Reshaping a nanobody against a DUF2203 family protein

Our target is a DUF2203 family protein from Chloroflexota: MERRQFTLDEANALVPWLEETFQRLANMRREQTDAQSRLDELLEHRGSNGSSSSNETMQQAQGNVDRLARLMEEGFQDILAEGIIVRDVATGLVDFPSQREGREVFLCWIRGEEPIDFWHETNRGFAHRQPL

Our starting nanobody, numbered sequentially along its chain, is: QVQLQESGGGLVQAGGSLRLSCAKSGRGYVILRMGWFRQAPGKEREFVAAINLYFGSTNYADSVKGRFTILRDKGMNTAYLQMNSLEPEDTAVYYCAAEDLMSGPTGEYQFWGQGTQVTVSS

Predicted complex (target, then binder):
């Protein structure tokens, strides 16, 4: 199946949504880190204590960690569903497949840039990107 | 927490084949990539192969291209390393690794298995 090809205008129209989505993923990662730390503490106490009450609290903490992972995966999948190639989720680096002079290239965007100003060959990456 | 368990290592004669498996278990992380690294005695650990669990794209070290193939199962819980045309220089402990969705731009692997020994005799 051929992948979606973006014009510059189409890609630029998605930038505000990408900014919001990556911010949401970053927020969820912070919450997940906190939830994982709480779970680790509870697991350590279970090794010392072993109570039933501790067991139920541990299940709730695990549920919180799992829920955040699902939400993060959903946000990531929303980006993929548009046909956008995600290179690095943490920094918010993506490529949009596009056409330039009759061949496929990638329009290159990283979180904080507006508008999209760069492209690179499909066999190159961020470090070799060129001004539009 | 994510746990990785390798299997399939062993002794094989030069020219032979082995298939390593790495089973991922545990919860709380979204794993983007699984990979294989190896460390021979007296050497630094080196990259062998990796696969993106969402795109299916693969990367290989030059030393194994054409001989090794990394694969994944449909459930995204197991990565395999098919090693063909093995040479004595492939002798090493092979480690499975996993990269979390939110790793930085350098692709840092957060989770590691215990390793499985592969020995290729001449």
């Amino acid at each position: 199946m051929e992948r979606r090809q973006f014009t510059l205008d189409e890609a630029n129209a998605l930038v505000p949504w990408l900014e919001e989505t990556f911010q949401r993923l970053a927020n969820m990662r912070r919450e997940q880190t906190d939830a994982q730390s709480r779970l680790d503490e509870l697991l350590e106490h279970r090794g010392s204590n072993g109570s039933s009450s501790s067991n139920e609290t541990m299940q709730q903490a695990q549920g919180n960690v799992d829920r955040l992972a699902r939400l993060m995966e959903e946000g990531f999948q929303d980006i993929l569903a548009e046909g956008i190639i995600v290179r690095d989720v943490a920094t918010g680096l993506v490529d949009f497949p596009s056409q330039r002079e009759g061949r496929e290239v990638f329009l290159c965007w990283i979180r904080g840039e507006e508008p999209i100003d760069f492209w690179h060959e499909t066999n190159r990456g961020f470090a070799h990107r060129q001004p539009l | 927490q994510v746990q990785l368990q390798e299997s399939g290592g062993g002794l094989v004669q030069a020219g032979g084949s082995l298939r390593l498996s790495c089973a991922k278990s545990g919860r709380g992380y979204v794993i983007l990539r699984m990979g294989w690294f190896r460390q021979a005695p007296g050497k630094e650990r080196e990259f062998v192969a990796a696969i993106n669990l969402y795109f299916g794209s693969t990367n290989y070290a030059d030393s194994v291209k054409g001989r090794f193939t990394i694969l994944r199962d449909k459930g995204m819980n197991t990565a395999y390393l098919q090693m063909n045309s093995l040479e004595p220089e492939d002798t090493a402990v092979y480690y499975c690794a996993a990269e979390d969705l939110m790793s930085g731009p350098t692709g840092e692997y957060q989770f590691w298995g215990q390793g499985t020994q592969v020995t290729v005799s001449s």

Every structure and binding effect here is a computer prediction, not a measurement.

We begin in the binder's CDR3 with Gly104Thr, which is predicted to bind better. Glycine only grazes the target's Asp88 and Ala90, whereas threonine rests against Ala90, probably filling a little empty space. This design becomes the incumbent, our best so far and the base for the next step.

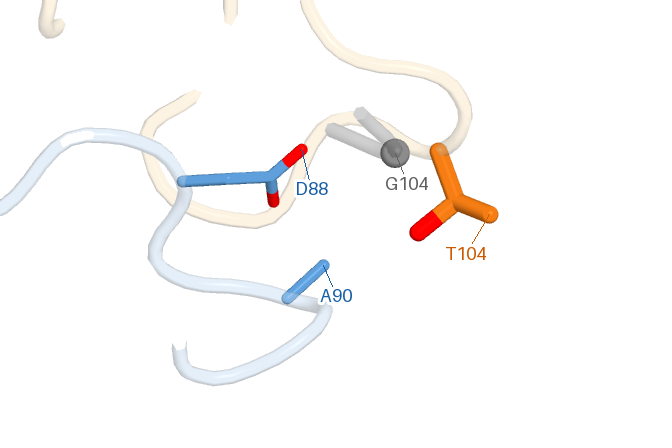
Gly104Thr beside Asp88 and Ala90, with the old side chain gray, the new one orange and target residues blue. Dashes in these pictures mark polar contacts in a single prediction; a bond that most other predictions lack is treated as absent in the text.

Staying in CDR3, we try Thr104Leu with Thr106Tyr, and get a predicted loss. The partners are unchanged: position 104 lies against the target's Ala90, and 106 against its Asp88. The extra bulk may fit poorly, but the contacts don't explain the result. We keep both threonines.

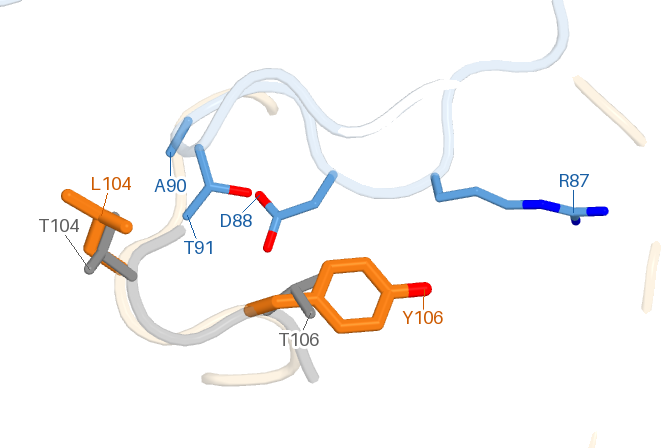
Thr104Leu and Thr106Tyr with the target's Arg87, Asp88, Ala90 and Thr91.

Next come Arg27His in CDR1 and Met102Arg in CDR3. This variant is predicted to bind far worse, and has no reliable docked position. In the incumbent, Arg27 forms a salt bridge with the target's Asp66, while Met102 nestles among the target's Leu25, Arg29, Met72, Val89 and Ala90. Histidine is shorter and mostly uncharged, and arginine brings positive charge to a largely greasy patch beside another arginine. Either could be responsible.

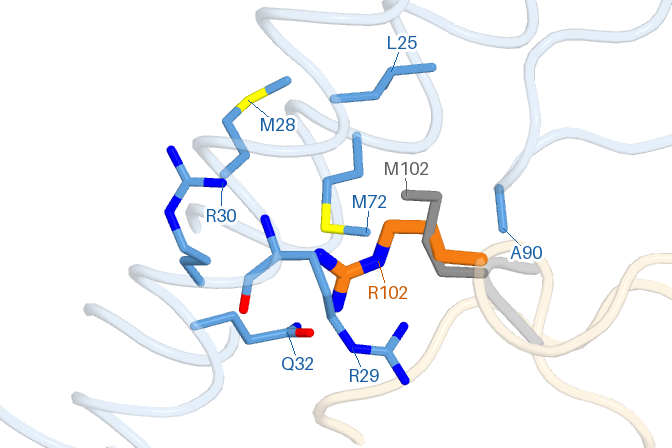
Met102Arg, overlaid on the earlier pose, near the target's Leu25, Arg29, Met72 and Ala90.

Now take Gly28Val alone, in CDR1: it is predicted to bind worse. Valine keeps the backbone hydrogen bond to the target's Gln32 and adds contact with Asp66 and Ala69. But the binder's Arg27 leaves the target's Gln62 and its salt bridge with Asp66, moving to Gln36 and Leu39. The branched side chain may be pushing the loop out of place, so glycine stays.

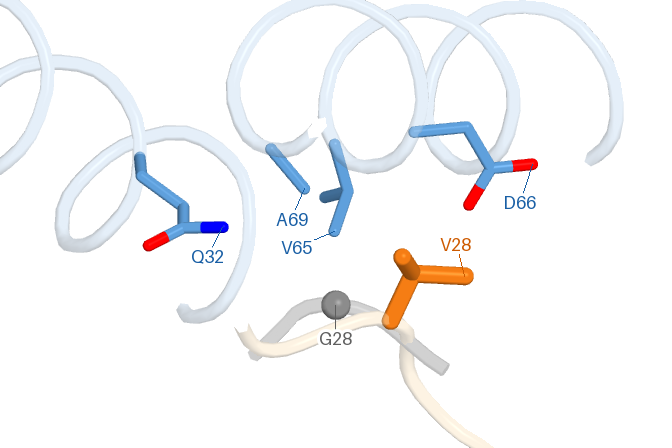
Gly28Val among the target's Gln32, Val65, Asp66 and Ala69.

The following step combines Gly28Ser with Tyr54Phe and Phe55Trp in CDR2, and predicted binding is about the same. Serine preserves the backbone bond to the target's Gln32. Phenylalanine loses tyrosine's hydrogen bond to the target's Glu73 but still lies against Glu73, Phe76, Gln77 and Leu80, and tryptophan reaches Phe76 as well as Leu80. The binder's Arg27 again loses its salt bridge, so that loss need not be costly overall. Gains and losses may cancel, and the incumbent stands.

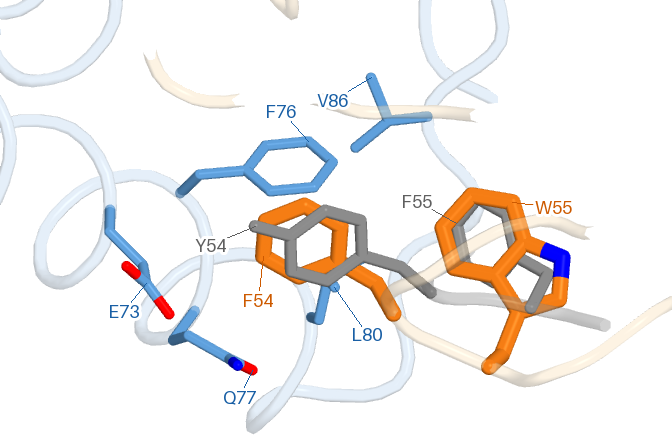
Tyr54Phe and Phe55Trp beside the target's Glu73, Phe76, Gln77 and Leu80.

With Gly28Tyr, Asp100Leu and Ser103Lys, we see a large predicted loss, and no trustworthy complex. The binder's Asp100 had a salt bridge to the target's Arg29, which leucine cannot make, while Ser103 hardly met the target. A tyrosine ring might also crowd the spot where Gly28 bonds to the target's Gln32. We cannot separate these effects.

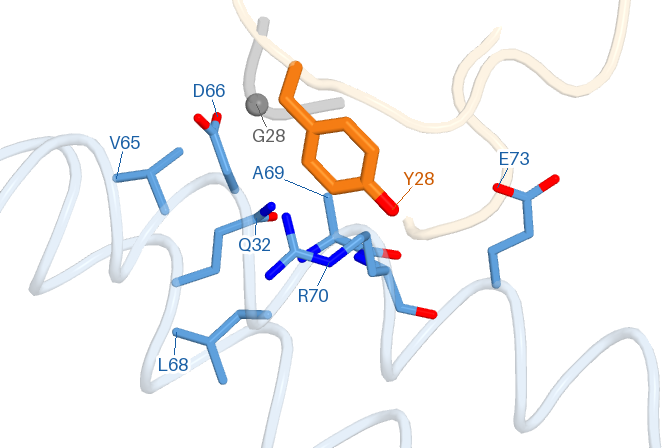
Gly28Tyr, overlaid on the earlier pose, near the target's Gln32, Asp66 and Ala69.

We turn to Leu32Pro in CDR1 and Leu101Asn in CDR3, a pair predicted to bind much worse. Both leucines leaned on the target's Phe76, and Leu101 on its Val89 too. Neither replacement keeps a stable contact, and the nanobody docks differently. Losing this hydrophobic cover is a plausible cause, though proline could also distort its loop.

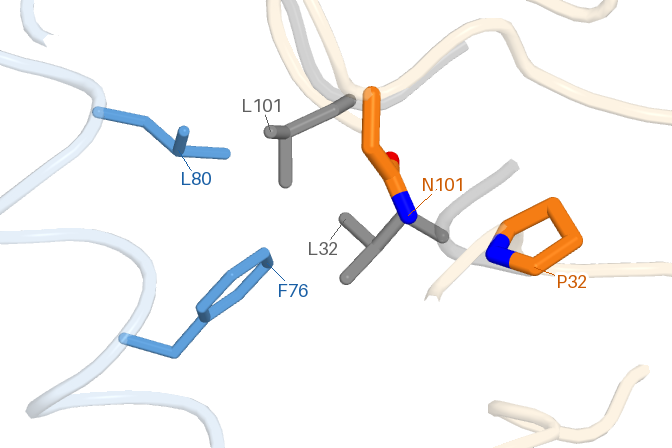
Leu32Pro and Leu101Asn near the target's Phe76 and Leu80, with the old binder overlaid on the new pose.

Then we try Val30Trp in CDR1 with Ser103Tyr in CDR3. The predicted loss is large, with no dependable placement of the binder. Valine sat against the target's helix at Ala69 and Glu73, where tryptophan may simply be too big. Tyrosine adds bulk where serine only brushed the target's Asp88 and Ala90, and could share the blame.

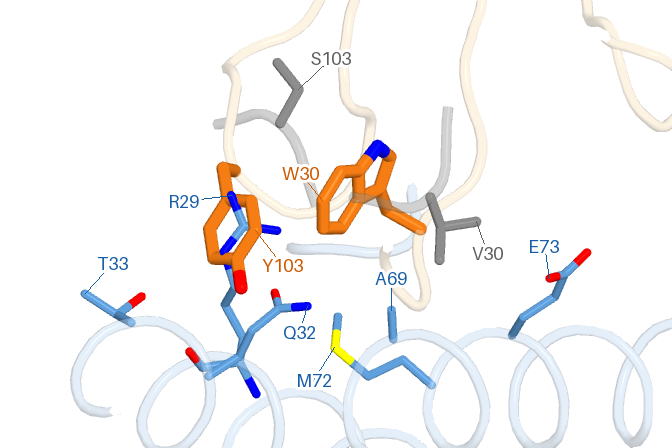
Val30Trp and Ser103Tyr, overlaid on the earlier pose, near the target's Arg29, Gln32, Ala69 and Glu73.

Our next step touches each loop, with Tyr29Lys, Phe55Asp and Ser103Arg, and it is predicted to bind better. Lys29, like the tyrosine before it, only skims the target. Asp55 gives up phenylalanine's contact with the target's Leu80, Arg103 finds no steady partner, and the binder's Asp100 loses its salt bridge to the target's Arg29. These contacts don't explain the gain, but they suggest that Phe55 and that bridge are dispensable. All three replacements enter the incumbent.

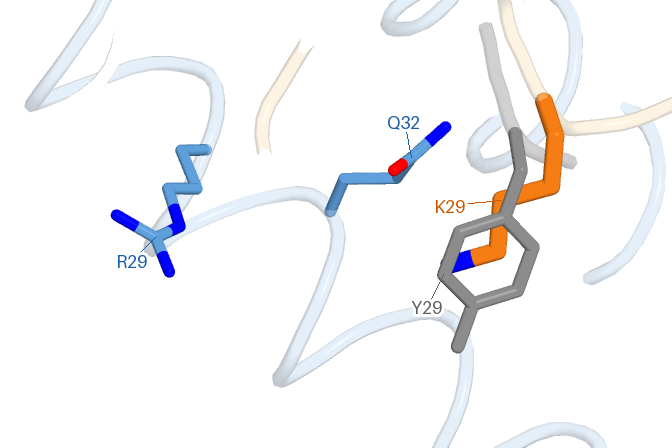
Tyr29Lys near the target's Arg29 and Gln32.

Back in CDR3, Leu101Gln with Thr104Asn gives a large predicted loss and no convincing pose. In the current incumbent, Thr104 hydrogen-bonds to the target's Asp88 besides touching Ala90, and asparagine may not reproduce that geometry. Glutamine puts a polar group where leucine met the target's Phe76 and Val89. It echoes the earlier Leu101Asn, although neither was tried alone.

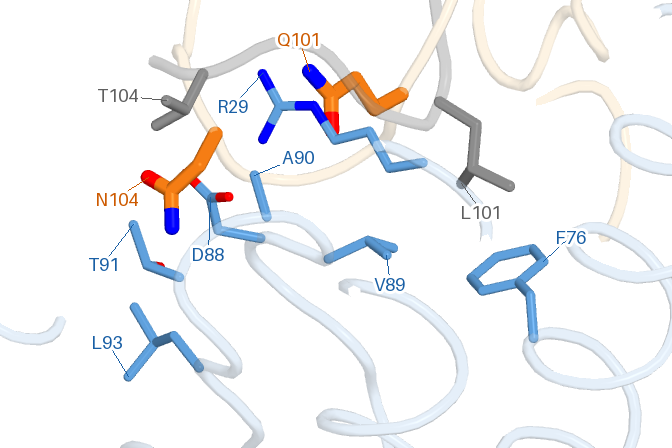
Leu101Gln and Thr104Asn, overlaid on the earlier pose, near the target's Phe76, Asp88, Val89 and Ala90.

Glu108Asp, also in CDR3, leaves predicted binding essentially unchanged. Neither acid makes lasting contact with the target, so shortening it plausibly matters little. The binder's Thr106 gains a hydrogen bond to the target's Asp88, without evident benefit, and we keep glutamate.

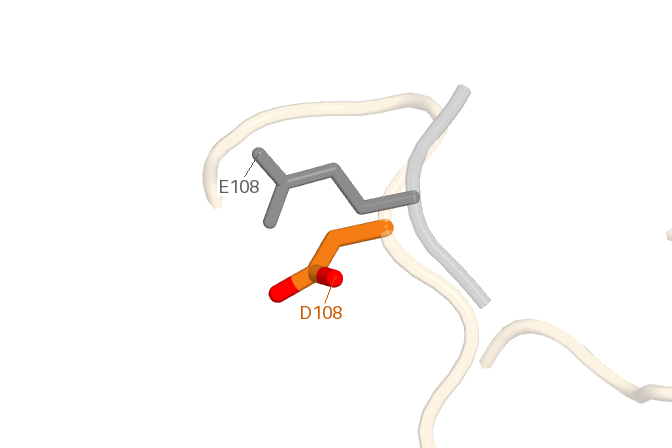
Glu108Asp, with no target residue close enough to draw.

Now consider Arg27Asn, Val30Asn and Pro105Arg. Together they are predicted to bind far worse, and the complex becomes uncertain. Asparagine at 27 lacks the charge to pair with the target's Asp66, and at 30 it makes the contact with the target's Ala69 and Glu73 more polar. Pro105 scarcely reached the target's Asp88, but may have helped shape CDR3. Any of these could contribute.

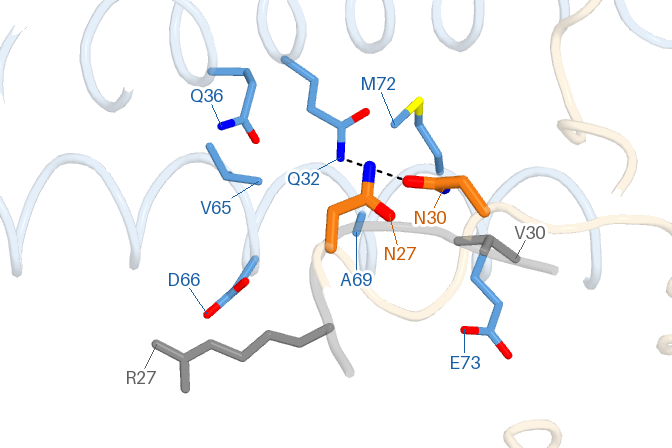
Arg27Asn and Val30Asn near the target's Gln32, Asp66, Ala69 and Glu73.

Tyr54Thr, on its own in CDR2, brings a large predicted loss, leaving no credible docking. Tyrosine spread across the target's Glu73, Phe76, Gln77 and Leu80 and hydrogen-bonded to Glu73. Threonine has a hydroxyl too, but little reach. Since phenylalanine was tolerated here, albeit alongside other replacements, the ring probably matters more than the hydroxyl.

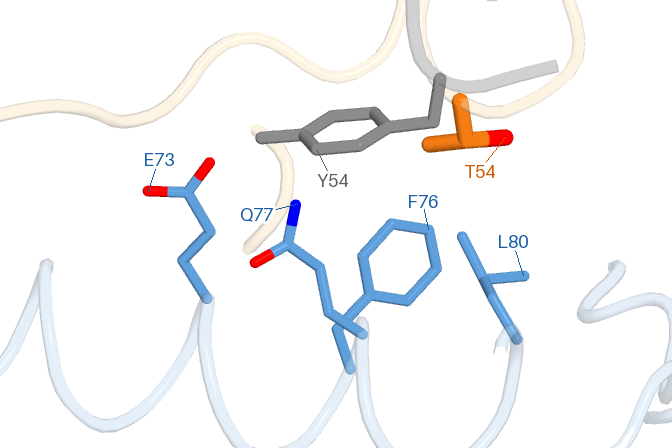
Tyr54Thr, overlaid on the earlier pose, beside the target's Glu73, Phe76, Gln77 and Leu80.

We revisit two positions with Gly28Ser and Thr104Ser, and the result is a predicted gain. Ser28 retains the backbone bond to the target's Gln32, and Ser104 keeps the hydrogen bond to Asp88 while letting go of Ala90. The binder's Arg27 leaves the target's Gln62 but keeps its salt bridge, and its Leu32 comes away from the target's Phe76. Small polar residues may suit both sites, though the contacts don't account for the gain. Both serines join the incumbent.

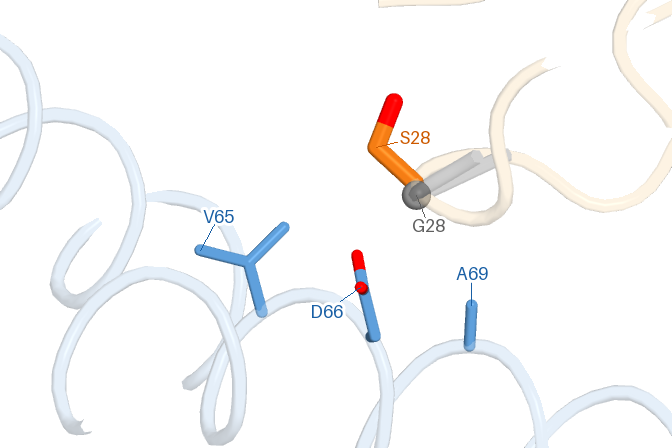
Gly28Ser near the target's Val65, Asp66 and Ala69.

From there we try Tyr54Ala, Ser104Pro and Thr106Gln, which are predicted to bind much worse, with no reliable pose. Alanine removes the ring from the target's Phe76 and Leu80, which could be enough, judging by Tyr54Thr. Proline also removes the hydroxyl near the target's Asp88, and glutamine lengthens the other side chain resting on that acid.

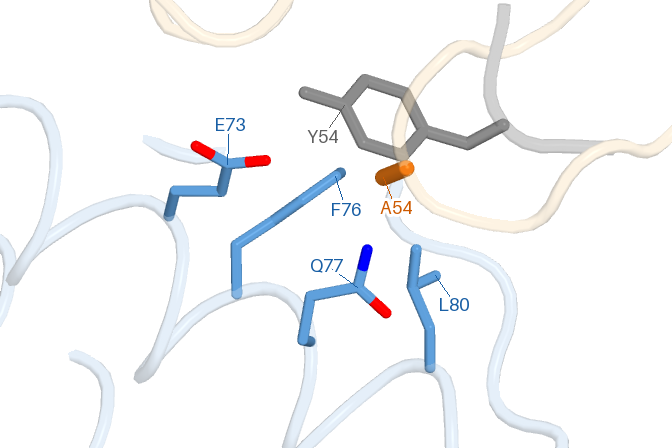
Tyr54Ala beside the target's Glu73, Phe76, Gln77 and Leu80.

Our best design therefore carries Gly28Ser, Tyr29Lys, Phe55Asp, Ser103Arg and Gly104Ser. Its modelled interface is confident, and it is predicted to bind far better than the start.

Here is its sequence: QVQLQESGGGLVQAGGSLRLSCAKSGRSKVILRMGWFRQAPGKEREFVAAINLYDGSTNYADSVKGRFTILRDKGMNTAYLQMNSLEPEDTAVYYCAAEDLMRSPTGEYQFWGQGTQVTVSS

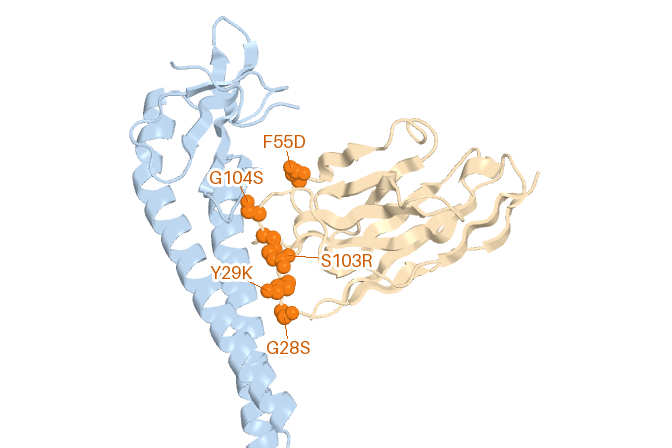
The final complex, target pale blue and binder pale orange, with side chains that differ from the start as orange spheres.

So what does this target want? Most clearly, the predictions favor an aromatic ring at binder position 54, lying on the target's helix from Glu73 to Leu80. They also favor hydrophobic side chains at 101 and 102, with leucine on the target's Phe76 and Val89 and methionine against its Arg29, Met72 and Val89. In CDR1, they favor arginine at 27 facing the target's Asp66, and a compact valine at 30 against its Ala69 and Glu73. The evidence for those last four positions comes only from combined replacements.

Small residues are favored at binder position 28, whose backbone bonds to the target's Gln32, and at 104, where serine or threonine can bond to the target's Asp88 with Thr106 alongside. Binder positions 29, 55 and 103 tolerate charge, although Arg103 ends up near the target's like-charged Arg29, so we should not read it as a helpful contact. The predictions argue against removing the ring at 54, making 101 or 102 polar, and adding bulk at 28, 30 or around 104 and 106.